Client: A tryptophan sits at the heart of the site on my target, a bacterial SdpR family autorepressor transcription factor. The target sequence is: MNDVFKALADPTRRAILEMLRKREMTAGEIAAQFSLAKPTLSGHLNVLLGADLVHREREGTTLIYHLKLSVLEEAWLRLASSMKLGQVKSATSQQARNLSSCTTDPTVDPVPSSPSR

My starting minibinder, 84 residues long, is: SPYLEALRFLRRLLREFGSVAEKREQLAALRFFAAAARVRASPEYVAKHFPPGSRPSNEYRAMILTQADDVEAALEQATREVNQ

Backbone model:
Amino acid sequence: MNDVFKALADPTRRAILEMLRKREMTAGEIAAQFSLAKPTLSGHLNVLLGADLVHREREGTTLIYHLKLSVLEEAWLRLASSMKLGQVKSATSQQARNLSSCTTDPTVDPVPSSPSR
Amino acid sequence: SPYLEALRFLRRLLREFGSVAEKREQLAALRFFAAAARVRASPEYVAKHFPPGSRPSNEYRAMILTQADDVEAALEQATREVNQ
């Protein structure tokens, strides 16, 4: 939670995440969108990796960055609980209802624990 | 009310920062949180990323969107207080 807040308290890192929300991108594609020195961009990407907000995948000699939107949703649910805005049981009730109507997959949050993290 | 709970939480959180600039960055981070939650709850995102049998319920999605609405309203008020 606190690491996610710290990662989001920088306008450049928020802009990087906004681009990754639209599609996955290589470091080169991200660099092309900013007038940043390569070590500075790498520093931002390392902060995002350390907060678990992005996933880095190697494809040959290329590194591709993906947003982990499920991590942001999990952080949101914890924040909402701290503010007493809703109950974690609402997500559990949704999951139980979905499982009784479907024979195979849990549907509460397929992203944090699911194959598309 | 959920709005007042969120506003009280924001006021407590913001007291931990000494400068207006730091407070503004925290408020911006929380707006990003709310926007991300809306995206994940949106029909467009759900249709793209969940098979029909595994989709979040409409009630769960509505809860997320209502939470985001209340927090965004509280963020707007907290922003006005910081800028005063």

Consultant: That tryptophan is target W76, and binder helices 2 and 4 close around it. Nearby on the target lie hydrophobic F5, L8, L72, L79 and M83, along with charged R14 and E73. Every structure and binding effect I describe comes from prediction, not laboratory measurement.

Client: Binder F9, in helix 1, rests against target L79, S82 and M83. Could you tell me whether F9→I tends to improve or spoil binding?

Consultant: It is predicted to spoil it badly, leaving no reliable placement for the binder. Short, branched isoleucine probably cannot cover the patch that the ring spans.

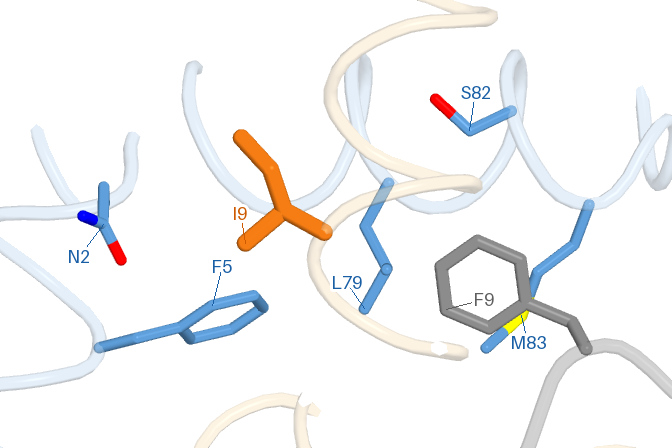
F9→I is overlaid on the earlier pose near target L79, S82 and M83, with the old side chain gray, the new one orange and target residues blue. These views use one predicted model apiece and draw its polar contacts as dashes; some don't hold up in repeat predictions, and the text doesn't count them.

Client: Binder A68, in helix 4, only grazes target W76. What does A68→M do to affinity?

Consultant: It lowers predicted affinity sharply, and the binding arrangement becomes uncertain. There may be too little room beside the tryptophan for a long side chain.

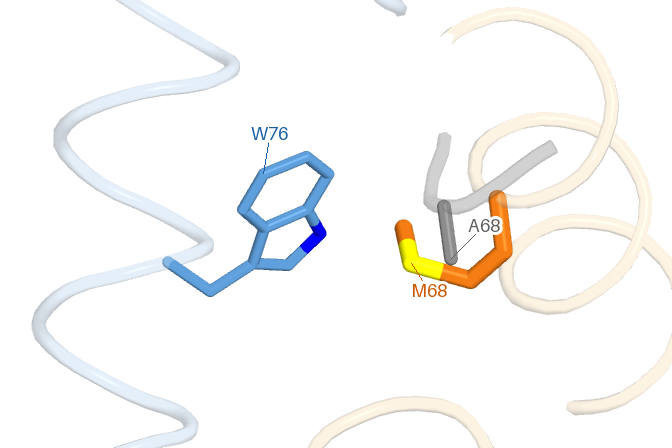
A68→M is shown beside target W76.

Client: On the same helix, I64 leans on target L77. Does I64→M enhance binding?

Consultant: No, it reduces predicted binding, and no dependable pose emerges. Methionine is also hydrophobic, but its flexibility may make it a less snug partner for the leucine.

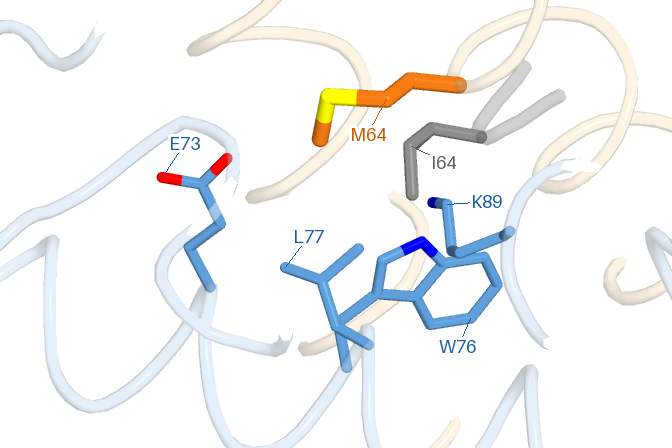
I64→M appears with target E73, W76, L77 and K89.

Client: Binder F33, in helix 2, nestles among target V4, F5, L8, L72, A75 and W76. Does F33→R strengthen or weaken the complex?

Consultant: It greatly weakens the modelled complex, which has no convincing geometry. Burying a charge in this oily pocket is probably too costly.

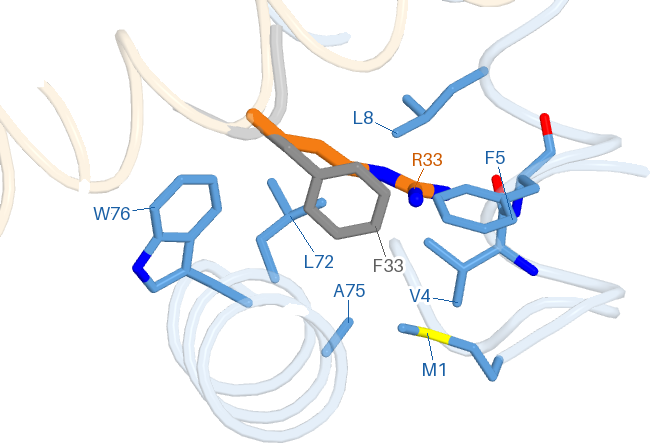
F33→R is overlaid on the earlier pose among target F5, L8, L72 and W76.

Client: Binder E25, also in helix 2, touches target P11 and forms a salt bridge with target R14. Your verdict on E25→Y: tighter, looser or the same?

Consultant: Much looser, by prediction, with no trustworthy contacts to inspect. Tyrosine is bulkier and neutral, so losing the charge pairing with arginine is a plausible cause.

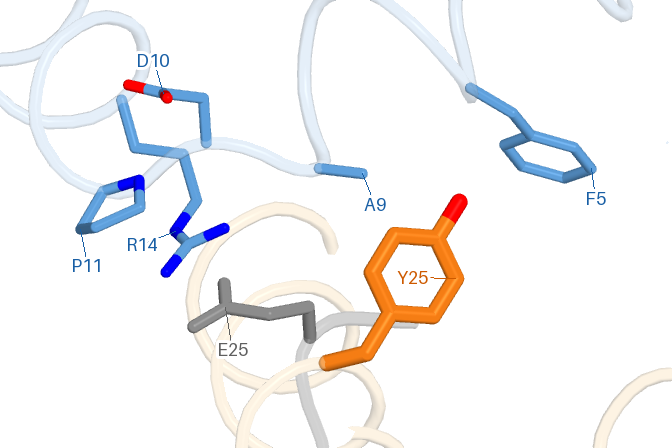
E25→Y is overlaid on the earlier pose near target P11 and R14.

Client: Back at binder F33, in the pocket beside target L8 and W76, does F33→Q tend to improve or spoil binding?

Consultant: It is expected to spoil it severely, and the binder's position is unresolved. Glutamine is uncharged, which suggests that polarity alone is unwelcome here.

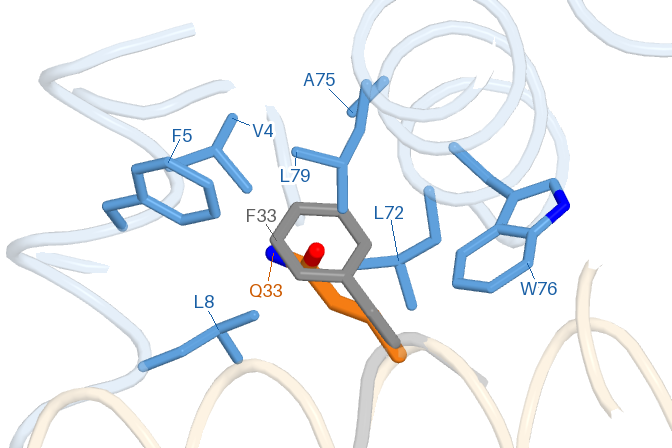
F33→Q is overlaid on the earlier pose among target L8, L72, A75 and W76.

Client: Binder F50 lies in a loop, with no lasting target contact. What does F50→H do to affinity?

Consultant: Computed affinity drops steeply, and this candidate cannot be placed with confidence. The contacts do not explain why.

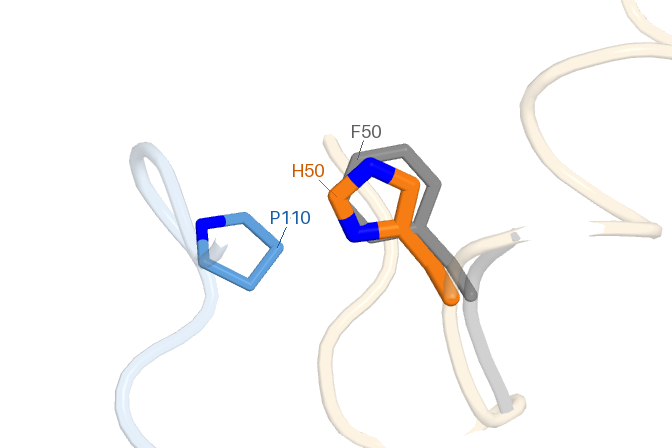
F50→H is overlaid on the earlier pose near target P110.

Client: Binder P56, in helix 4, also lacks a consistent partner on the target. Does P56→D enhance binding?

Consultant: No, predicted binding is greatly reduced, without a clear pose. Proline may help set the local backbone shape, but the interface offers no direct explanation.

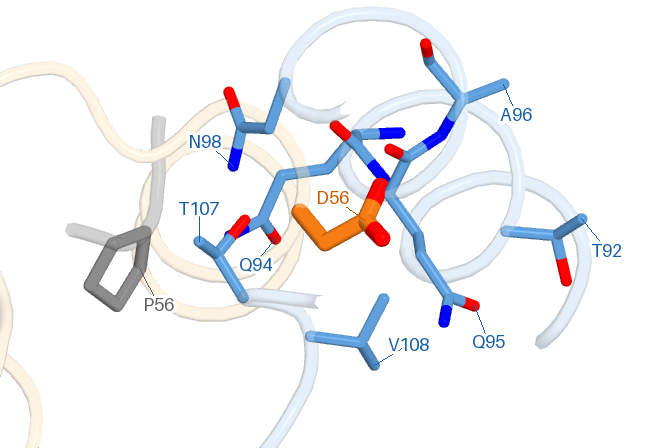
P56→D is overlaid on the earlier pose near target T92, Q94 and Q95.

Client: Returning to binder F9, against target L79, S82 and M83, does F9→M strengthen or weaken the complex?

Consultant: It weakens the predicted complex considerably and leaves its arrangement in doubt. With isoleucine and methionine both falling short, the broad, flat ring seems to matter beyond simple hydrophobicity.

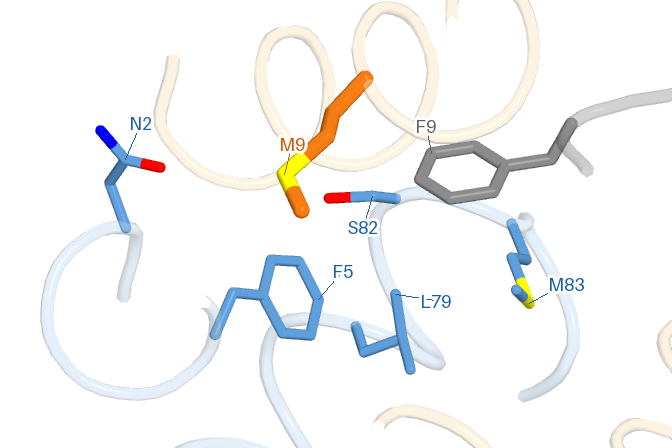
F9→M is overlaid on the earlier pose beside target L79, S82 and M83.

Client: Binder F32, in helix 2, lies against target L8, R14 and L17. Is binding with F32→Y tighter, looser or the same?

Consultant: Far looser in the prediction, with no secure fit. Tyrosine adds only a hydroxyl, which may find neither space nor a hydrogen-bond partner among those leucines.

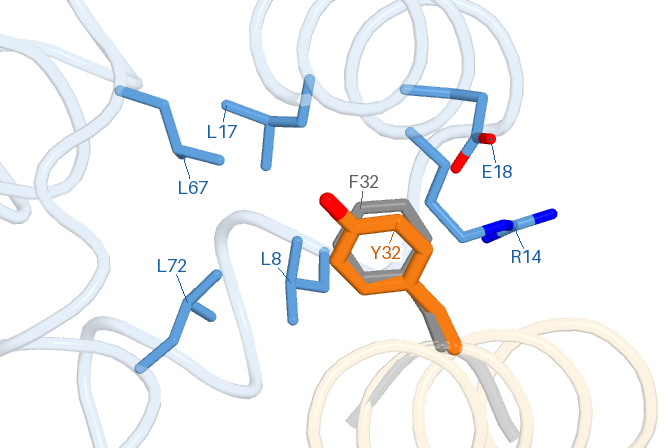
F32→Y is shown with target L8, R14, L17 and E18.

Client: Binder S57, in helix 4, just brushes target Q94. Would S57→F tend to improve or spoil binding?

Consultant: It tends to spoil modelled binding, and the pose is unreliable. A large greasy ring may suit this polar spot poorly, though so faint a contact is thin evidence.

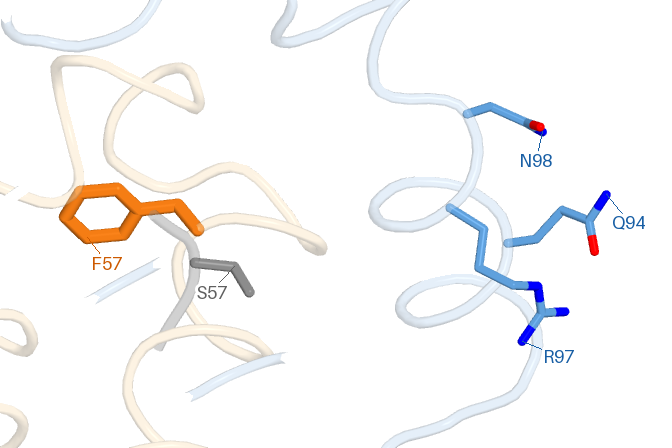
S57→F appears near target Q94, R97 and N98.

Client: Consider binder A68 again, at the edge of target W76. What does A68→E do to affinity?

Consultant: It lowers expected affinity a great deal, giving no well-defined complex. Like methionine, glutamate probably crowds the tryptophan, and it adds a charge as well.

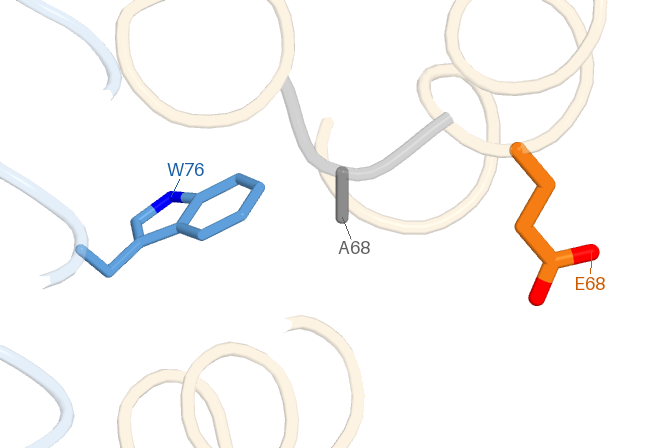
A68→E is overlaid on the earlier pose beside target W76.

Client: The start remains the running best, then. Its R40, in helix 2, contacts target L69 and forms a salt bridge with target E73. Does R40→T enhance binding?

Consultant: Yes, it greatly enhances predicted binding, and this candidate becomes the running best. T40 still touches both residues, without the salt bridge, while binder F33 gains target L79 and loses V4. Compact threonine may fit here more easily than long, flexible arginine, outweighing the lost charge pair.

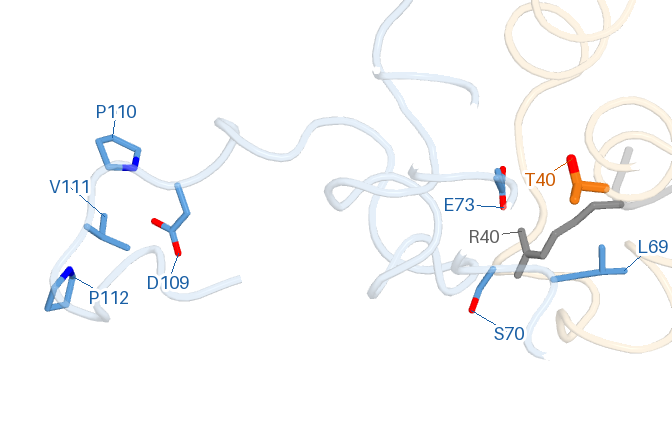
R40→T is shown with target L69, S70 and E73.

Client: With T40 carried forward, binder H49 in helix 3 has no persistent target contact. Does H49→K strengthen or weaken the complex?

Consultant: It strengthens the modelled complex, so the substitution is kept. K49 forms a salt bridge with target E73, plausibly supplying the positive partner that left with binder R40. Elsewhere, binder E25 and A29 now meet target A9, and E25 hydrogen-bonds to the backbone of target D10.

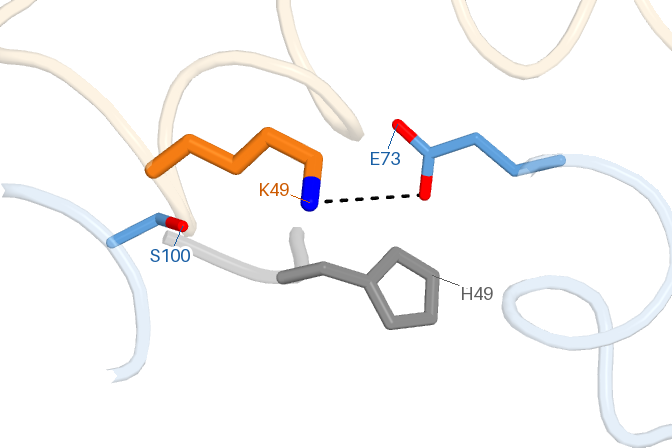
H49→K appears near target E73 and S100, with the old binder overlaid on the new pose.

Client: In this running best, F33 sits among target L8, L72, A75, W76 and L79. Your verdict on F33→L: tighter, looser or the same?

Consultant: Tighter, as computed, and it is carried forward. L33 trades target L79 for F5 and keeps the other partners. Binder A6 and L10 gain target M83, and binder A68 settles against W76. Meanwhile, binder L13 loses target F5, and binder E25 lets go of A9 and D10. Unlike arginine or glutamine, leucine keeps the pocket hydrophobic, and its smaller size may let neighbouring helices seat better.

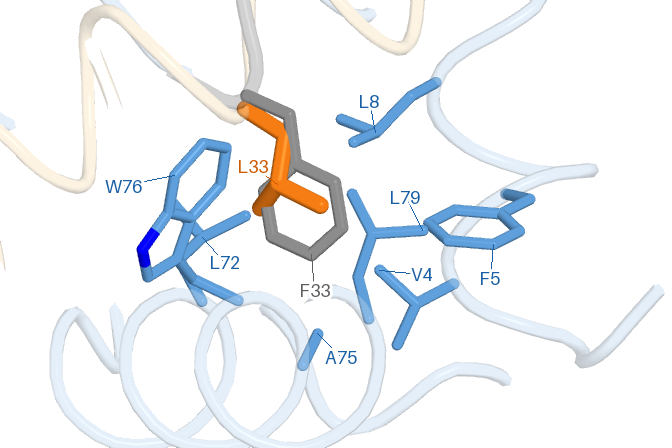
F33→L is shown among target F5, L8, L72, A75, W76 and L79.

Client: Binder loop residue F50 now lightly touches target S90. In this setting, does F50→H tend to improve or spoil binding?

Consultant: It seems to do neither in the prediction, so the running best keeps F50. H50 makes no regular target contact. The same substitution is very damaging in the starting design, so perhaps a better-anchored interface tolerates loop changes more readily.

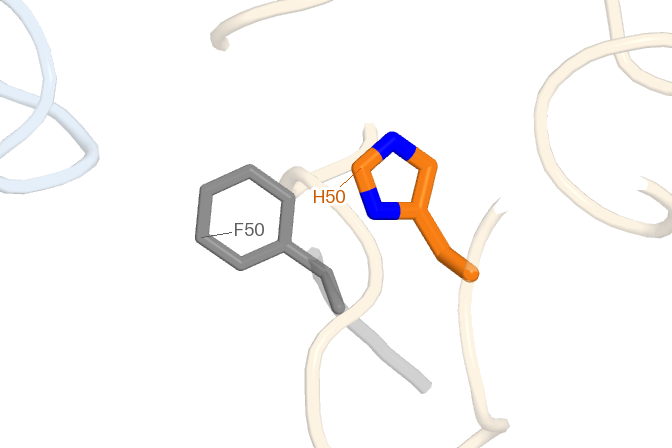
F50→H is shown with the old binder overlaid on the new pose and no target residue close enough to draw.

Client: Which design is best overall?

Consultant: The one carrying F33→L/R40→T/H49→K, predicted to bind far better than the start, with a confidently modelled interface. Its sequence is: SPYLEALRFLRRLLREFGSVAEKREQLAALRFLAAAARVTASPEYVAKKFPPGSRPSNEYRAMILTQADDVEAALEQATREVNQ

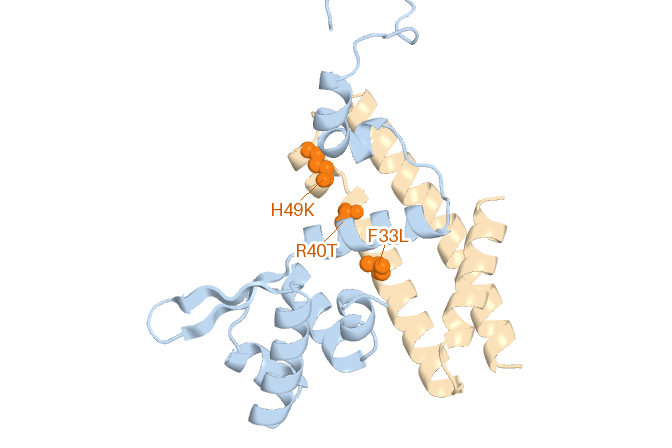
The whole final complex shows the target in pale blue and the binder in pale orange, with binder L33, T40 and K49 as orange spheres.

Client: So what does this target want from a binder?

Consultant: The predictions favor a closely fitted hydrophobic centre. Binder position 33 does best with leucine, ahead of phenylalanine and well ahead of the polar options tried. Phenylalanine is preferred at binder position 9, against target L79 and M83, and at 32, against target L8 and L17. Isoleucine suits binder position 64. Around target W76, the model places the binder's small A34, A37 and A68, along with V71 and a hydrogen bond from Q67.

At the rim, they favor complementary polar partners. Binder E25 pairs with target R14, while target E73 takes a salt bridge from binder K49 and hydrogen bonds from Y45 and Y60, with compact T40 alongside.

They argue against charge or polarity in the central pocket, long side chains at binder position 68, a hydroxyl on the ring at 32, and giving up the ring at 9 or the acid at 25. Binder positions 50, 56 and 57 also deserve caution, since even residues with little target contact can affect predicted binding.